# Shaping a minibinder against a DUF424 protein

The target is a DUF424 domain-containing protein from Thermoprotei. Its binding site consists mostly of strands, bordered by loops and a short stretch of helix, and mixes hydrophobic side chains with polar and charged ones.

Target sequence: MAGLFRVKIMNMGEERIVSVCDEELLGKVLVDEKRKIKIRIDEPFYGGDLMELDEALEVISSSTQANLIGNRIVEAAIERGLVIREGVIEIAGVKHTQIILDKV

The starting design is a helical minibinder of 78 residues: MKFLYNTFKKFKPSHPFVGYSLLARAIVKKYGPKNVEEVMEKVEEVLKEYGDELDPAYKEHLENFVKELLEKRKEQEQ

Co-folded model of the target and the binder:
Amino acid sequence: MAGLFRVKIMNMGEERIVSVCDEELLGKVLVDEKRKIKIRIDEPFYGGDLMELDEALEVISSSTQANLIGNRIVEAAIERGLVIREGVIEIAGVKHTQIILDKV
Amino acid sequence: MKFLYNTFKKFKPSHPFVGYSLLARAIVKKYGPKNVEEVMEKVEEVLKEYGDELDPAYKEHLENFVKELLEKRKEQEQ
Repeated sequence: MAGLFRVKIMNMGEERIVSVCDEELLGKVLVDEKRKIKIRIDEPFYGGDLMELDEALEVISSSTQANLIGNRIVEAAIERGLVIREGVIEIAGVKHTQIILDKV
Repeated sequence: MKFLYNTFKKFKPSHPFVGYSLLARAIVKKYGPKNVEEVMEKVEEVLKEYGDELDPAYKEHLENFVKELLEKRKEQEQ
């Protein structure tokens, strides 16, 4: 299932941090009272360029660490072998994960 | 570690897990700790040194992330 994604690249020293959200999530706030977690899907961190799936995954693969939020992007990353399902958490019904892409 | 703490502190207000994960990655790269417990102890030690603490809501998630980080490091040593 394709659709569009917001992809932002943040270079911080030697880190190339990529954040991706399903495009419809931008601007939303997720509150999960059971986990006691609140996540703002805000412009400074997730407000990147619109991209189709293949390009988004290519940018993710070029990062040192990627931060994904959204059921569409996370499931696509699992399907592409970039994410293990056990490494995914759900926050207010929305899948979220972090991927390490560089040598450690 | 002041430079690493200050760099990662930027994420604390709105995206604290990103900050924790970057600190943990820096610790693994610098010290080469053996296991999850050693990484977590060092993360907490660094946070305390600068007047901060690990938010309990993120502890289990960070432990799982560190576990994956160390497993990835072992694979890279092959």

Nothing here comes from an experiment: the structures and the effects on binding are all computational predictions. Each variant adds one or two binder mutations to the current lead, the best design so far, and is compared with it.

## The rim near target I37 and the acidic patch

Does A57R make the binder bind the target better?

Result: No, it is predicted to bind far worse. Binder A57, on helix 4, only grazes target R35, K36 and I37. With arginine there, the complex cannot be modelled reliably, so any reason is tentative, but a long positive side chain may be repelled by this positive stretch.

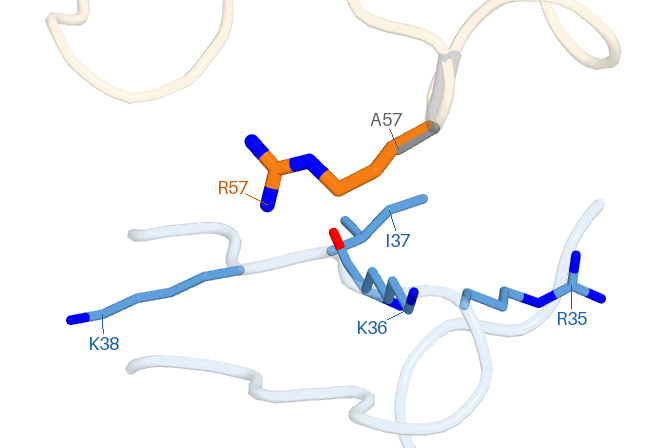
A57R is laid onto the earlier design's pose near target R35, K36, I37 and K38, with the old side chain gray, the new one orange and target residues blue. In every panel, a dashed line is a polar contact in that particular model; the text counts only contacts that most of the models share.

Would R25L tighten or loosen the grip on the target?

Result: Neither, likely; predicted binding is about the same, and the current lead stays. On helix 2, binder R25 forms salt bridges with target E15 and D102 and a hydrogen bond with target Q65. Leucine gives these up and rests against target I100 and V104, so hydrophobic contact may offset the lost polar bonds.

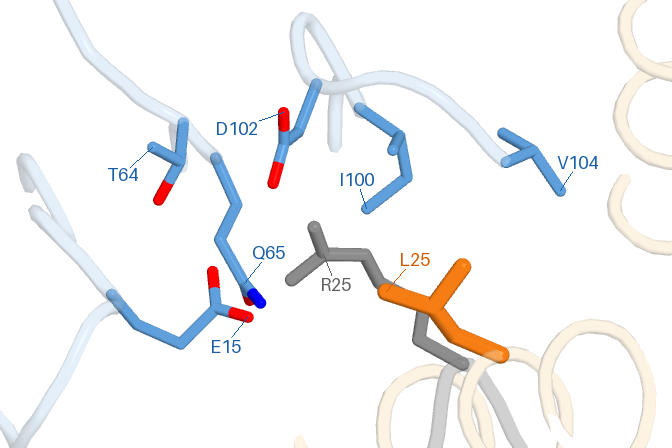
R25L is shown with target E15, Q65, I100, D102 and V104.

Is binding to the target worse or better with R25K?

Result: Far better, as predicted, and this variant becomes the current lead. Lysine keeps the salt bridges to target E15 and D102, lies against target E15 and V104, and hydrogen-bonds to the backbone of target T64 in place of Q65. Its slimmer tip may fit the acidic patch more easily than arginine's while supplying the same charge.

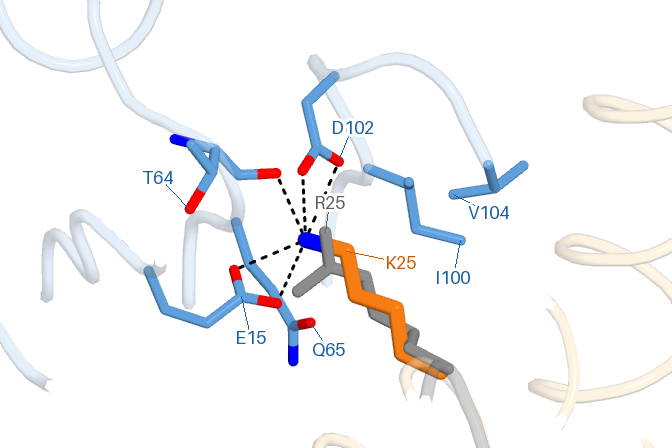
R25K is shown with target E15, T64, Q65, D102 and V104.

Tighter or looser binding after K25E with Y58R?

Result: Far looser in the prediction, with no dependable model of the complex. Glutamate puts a negative charge where binder K25 pairs with target E15 and D102, and arginine replaces the binder ring that leans on target I37. Repulsion and lost packing are both plausible, and this variant cannot separate them.

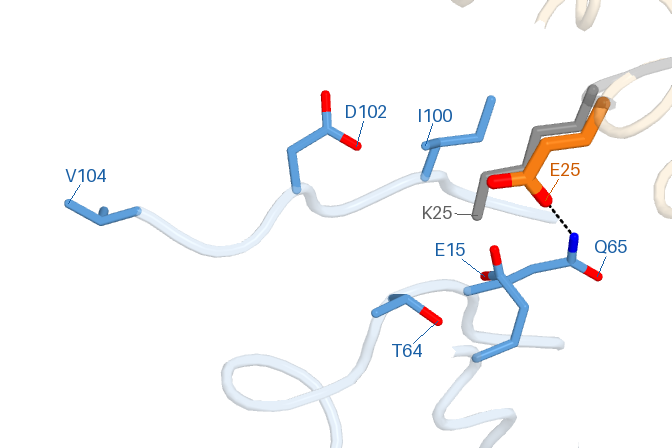
K25E is shown with target E15, T64, D102 and V104.

## The central strands and the aromatic loop

Is the L22N variant worth synthesizing if the goal is tighter binding?

Result: No, it is expected to bind far worse. Binder L22, on helix 2, sits against target E15 and I17. Asparagine trades that packing for a hydrogen bond to target Q65, while binder S21 loses its own bond to that residue. A polar group seems a poor substitute for hydrophobic cover on these strands.

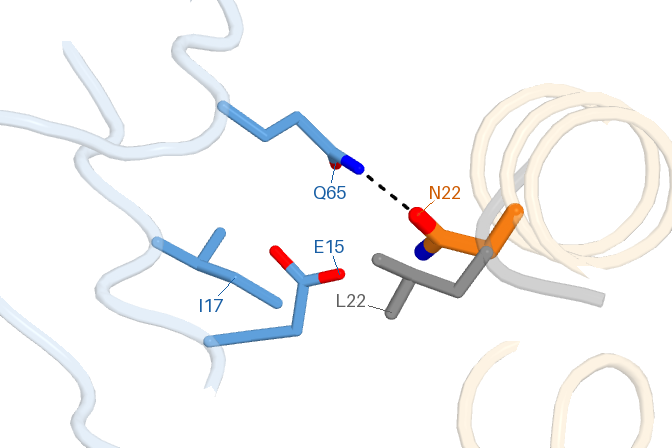
L22N is shown with target E15, I17 and Q65.

Do H15E and G19A together make the binder bind better?

Result: No, predicted binding is worse. Binder H15, in a loop, hydrogen-bonds to target D42 and nestles against target F45 and Y46. Glutamate keeps the aromatic contacts, reaches target I39 and bonds instead to target Y46 and H96. Its charge may be unwelcome near target D42. Binder position 19 makes no lasting contact before or after, but an indirect effect of alanine remains possible.

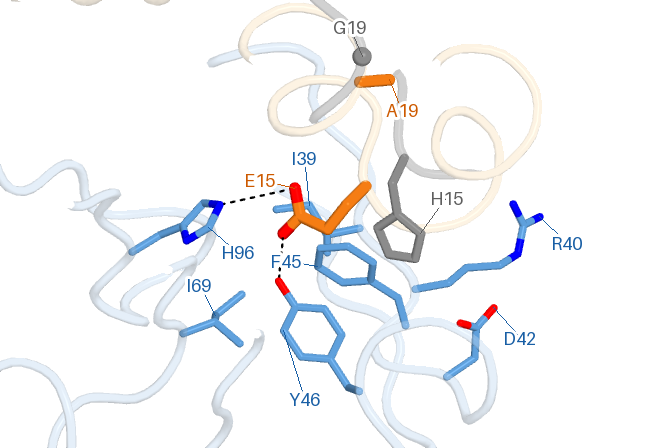
H15E and G19A are shown with target I39, D42, F45, Y46 and H96.

## The edge around target E86 and G87

Would E68F tighten or loosen the grip?

Result: Tighten it, by the prediction, so E68F joins R25K in the current lead. Binder E68, on helix 4, hardly reaches the target, whereas phenylalanine settles against target I84, E86 and G87. Binder N64 also gains a hydrogen bond to the backbone of target E86. The added packing may help, as may removing a negative charge near that glutamate.

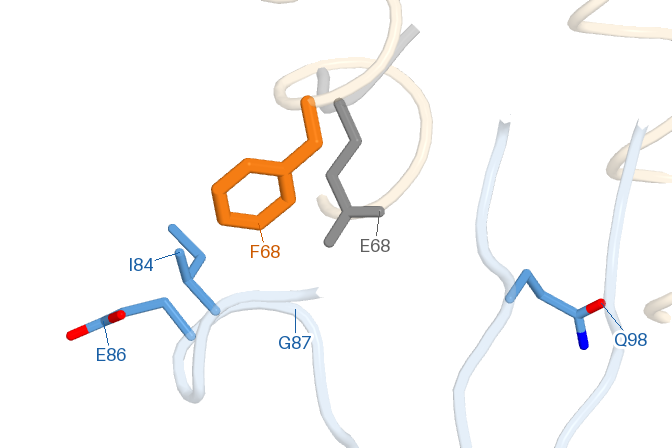
E68F is shown with target I84, E86, G87 and Q98.

Is binding worse or better with N64G?

Result: Worse, as computed. Binder N64 bonds to the backbone of target E86, and glycine keeps no stable contact. The missing bond is a likely cause, and glycine's flexibility could also weaken helix 4.

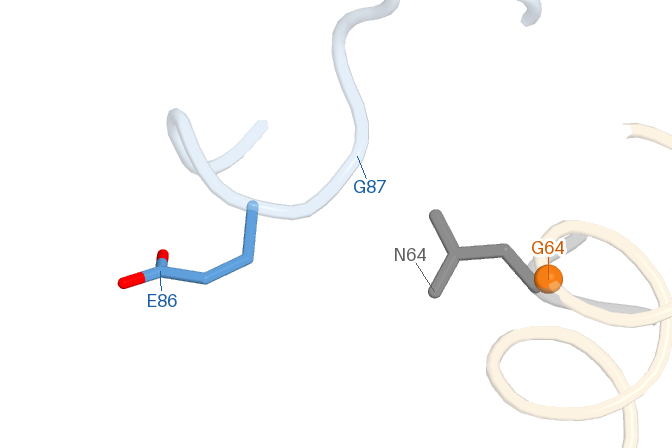
N64G is shown with target E86 and G87.

Tighter or looser binding after F68Q?

Result: Looser, in the model. The binder's ring covers target I84, E86 and G87, while glutamine merely brushes G87. Binder N64 also loses its hydrogen bond. Since glutamine is uncharged too, the ring's packing appears to matter in its own right.

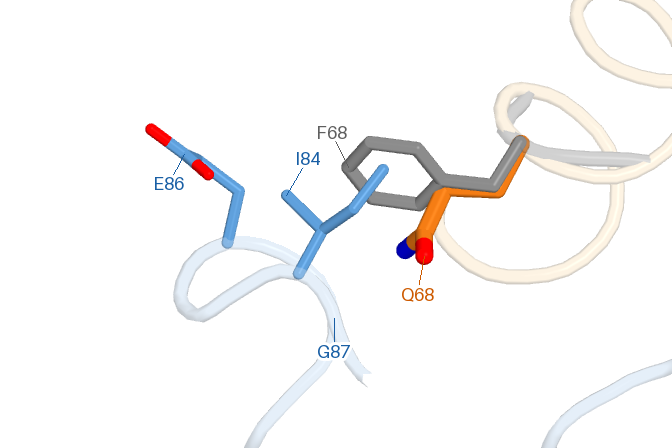
F68Q is shown with target I84, E86 and G87.

## The strand face and the target's tail

Is L22V worth making for tighter binding?

Result: No, its predicted binding is far worse. Binder L22 now spans target E15, I17 and Q65, but the shorter valine reaches only I17. Binder H15 also loses its hold on target D42 and F45. Hydrophobic character alone seems insufficient without leucine's reach and shape.

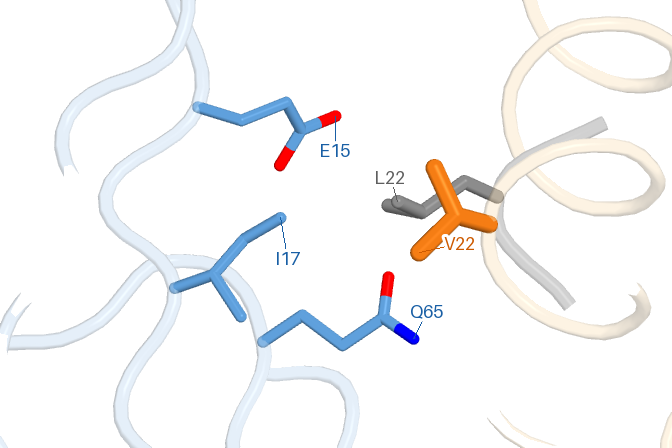
L22V is shown with target E15, I17 and Q65.

Does S21Y improve binding?

Result: No, computed binding falls sharply. Binder S21, on helix 2, hydrogen-bonds to target Q65, while tyrosine lies against target Q98 instead. Binder H15, L22 and N64 all lose contacts, suggesting that the large ring disturbs how the binder sits.

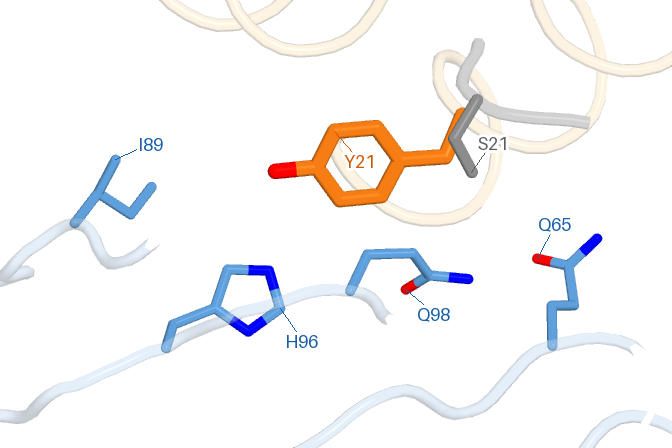
S21Y is shown with target Q65, I89, H96 and Q98.

Would K10R with R73Q tighten or loosen the grip?

Result: Loosen it, according to the prediction. Binder K10 rests on target M12, which arginine scarcely touches. At binder position 73, glutamine still meets target V104 but drops the hydrogen bond to its backbone. Binder K29 also loses its salt bridge to target E15. Either mutation could be responsible.

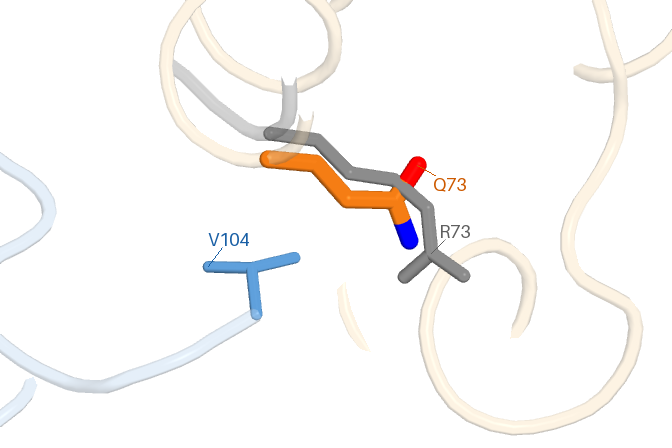
R73Q is shown with target V104.

Is binding worse or better with F8Y and L22V together?

Result: Far worse, as modelled. Binder position 8 has no persistent target contact with either ring. Valine gives up leucine's packing on target E15 and I17 and only skims target Q65. L22V alone already brings a large predicted loss, so this says little about F8Y.

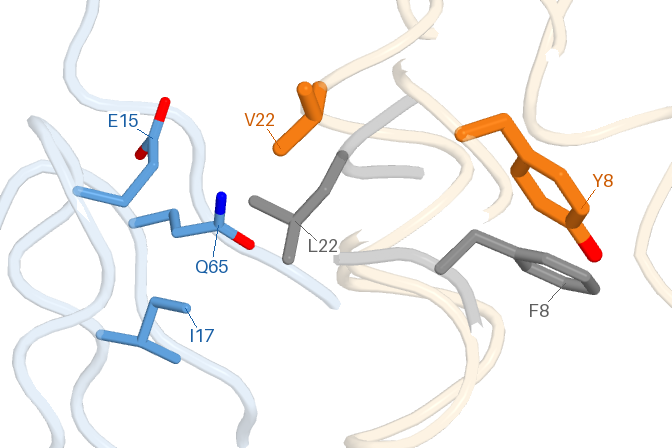
L22V and F8Y are shown with target E15, I17 and Q65.

## From target F45 across to I100

Tighter or looser binding after H15G with K25R?

Result: Far looser, by the computation. Glycine removes the binder loop's contacts with target D42, F45 and Y46. Arginine keeps the salt bridges but loses lysine's bond to target T64 and its packing on target E15 and V104. Reversing R25K probably contributes, while the share due to H15G is unknown.

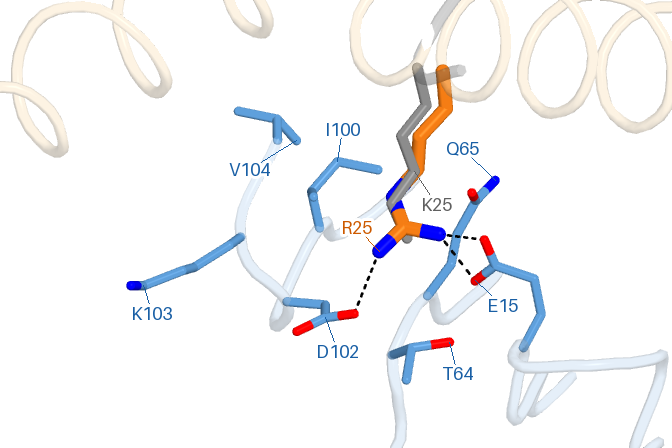
K25R is shown with target E15, T64, I100, D102 and V104.

Is F11Y worth synthesizing for a tighter grip?

Result: No, it is predicted to bind far worse. Binder F11, on helix 1, contacts target M12 and F45, and tyrosine keeps these and adds target M10. The local contacts do not explain the loss. Farther away, binder N64 and F68 lose contacts around target E86, so accommodating the hydroxyl may shift the binder.

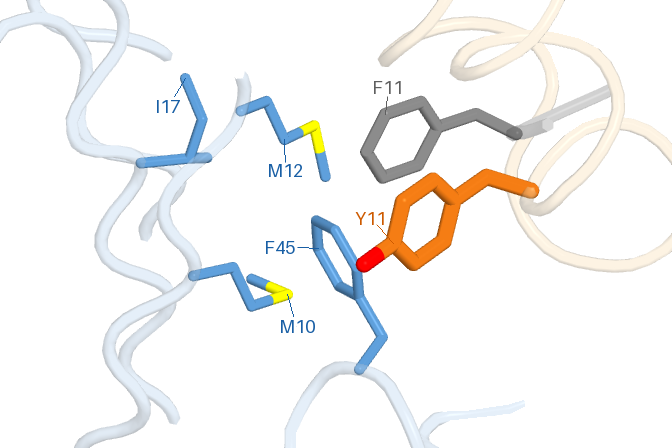
F11Y is shown with target M10, M12, I17 and F45.

Does F65W make the binder bind better?

Result: No, modelled binding is far weaker. Binder F65, on helix 4, lies over target Q98 and I100. Tryptophan keeps I100 but exchanges target Q98 for target Q65, and binder K25 loses its packing on target I100 and V104. The larger ring may crowd its neighbors.

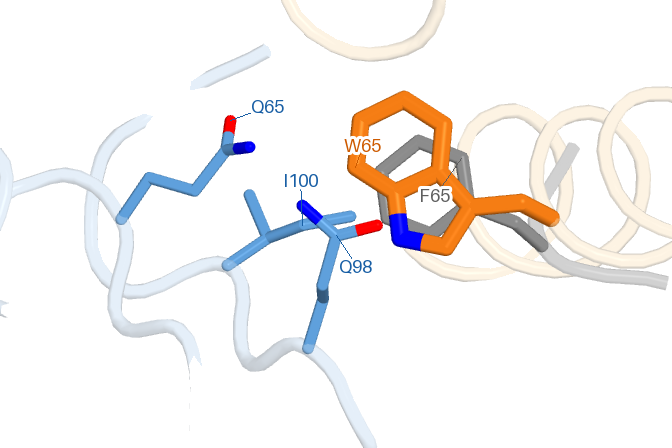
F65W is shown with target Q65, Q98 and I100.

## Around target H96 and I89

Would H15N with F68Q tighten or loosen the grip?

Result: Tighten it, in the prediction, and both mutations enter the current lead. Asparagine trades histidine's bond to target D42 and its aromatic packing for contact with target I39 and hydrogen bonds to target Y46 and H96. Binder S14 gains a backbone-to-backbone bond with target R40, while binder Q68 only grazes target E86 and G87.

Because F68Q alone is predicted to weaken the same lead, the gain points to H15N, although it is never tried alone. Glutamate makes similar bonds in the less favorable H15E and G19A variant, so asparagine's advantage may lie in being neutral or shorter.

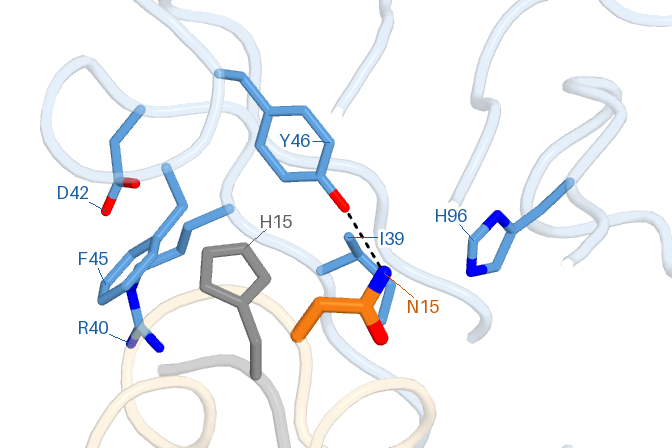
H15N is shown with target I39, R40, D42, F45, Y46 and H96.

Is binding worse or better with H61S?

Result: Neither; predicted binding is about unchanged, and the current lead keeps H61. This helix 4 histidine bonds to target R35 and leans on target I89, which serine hardly reaches. Those contacts may be worth little, or new packing between binder F65 and target Q98 may compensate.

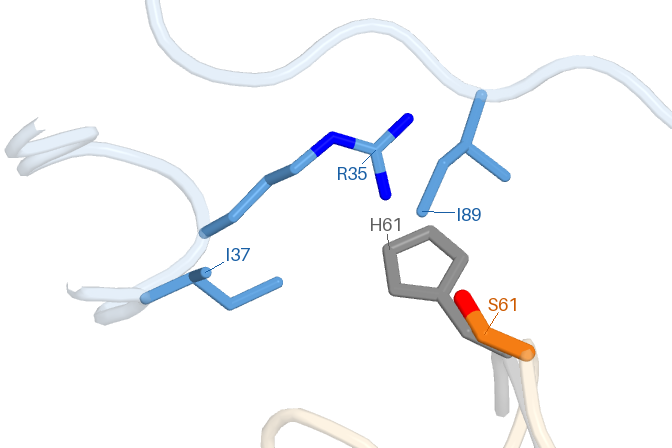
H61S is shown with target R35, I37 and I89.

## The whole interface

The best design overall carries H15N, R25K and E68Q, the last by way of E68F. It is predicted to bind far better than the start, and its interface is modelled with confidence.

Final sequence: MKFLYNTFKKFKPSNPFVGYSLLAKAIVKKYGPKNVEEVMEKVEEVLKEYGDELDPAYKEHLENFVKQLLEKRKEQEQ

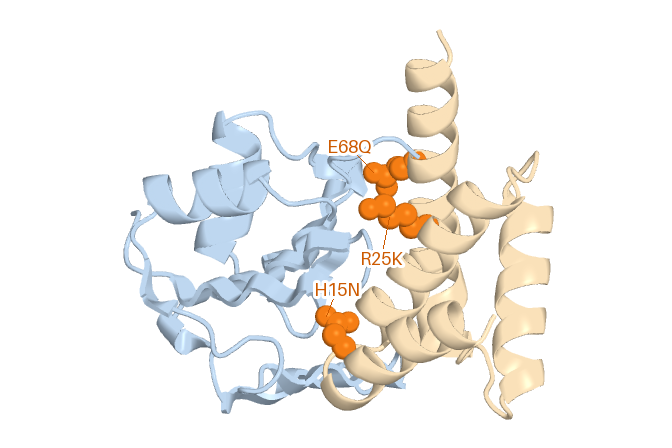
The final complex shows the target in pale blue and the binder in pale orange, with side chains that differ from the start as orange spheres.

On the binder's helix 2, the predictions favor lysine at 25 facing target E15 and D102, ahead of arginine or leucine. They favor leucine at 22 over target I17, ahead of valine or asparagine, and a small serine at 21 rather than tyrosine. In the binder's loop, they point to a neutral asparagine at 15 that bonds to target Y46 and H96.

Phenylalanine is preferred at binder 11, against target M12 and F45, and at binder 65, against target I100. It also helps at binder 68 when H15 is present, though its pairing with N15 is untested. Binder N64 is favored over glycine, and K10 and R73 are better kept than changed together, whereas position 61 tolerates serine.

The predictions argue against enlarging the binder's rings at 11 and 65, placing arginine at 57 beside target R35 and K36, or combining K25E with Y58R. Across this site they favor a close match of size and shape, since even conservative swaps can change expected binding greatly.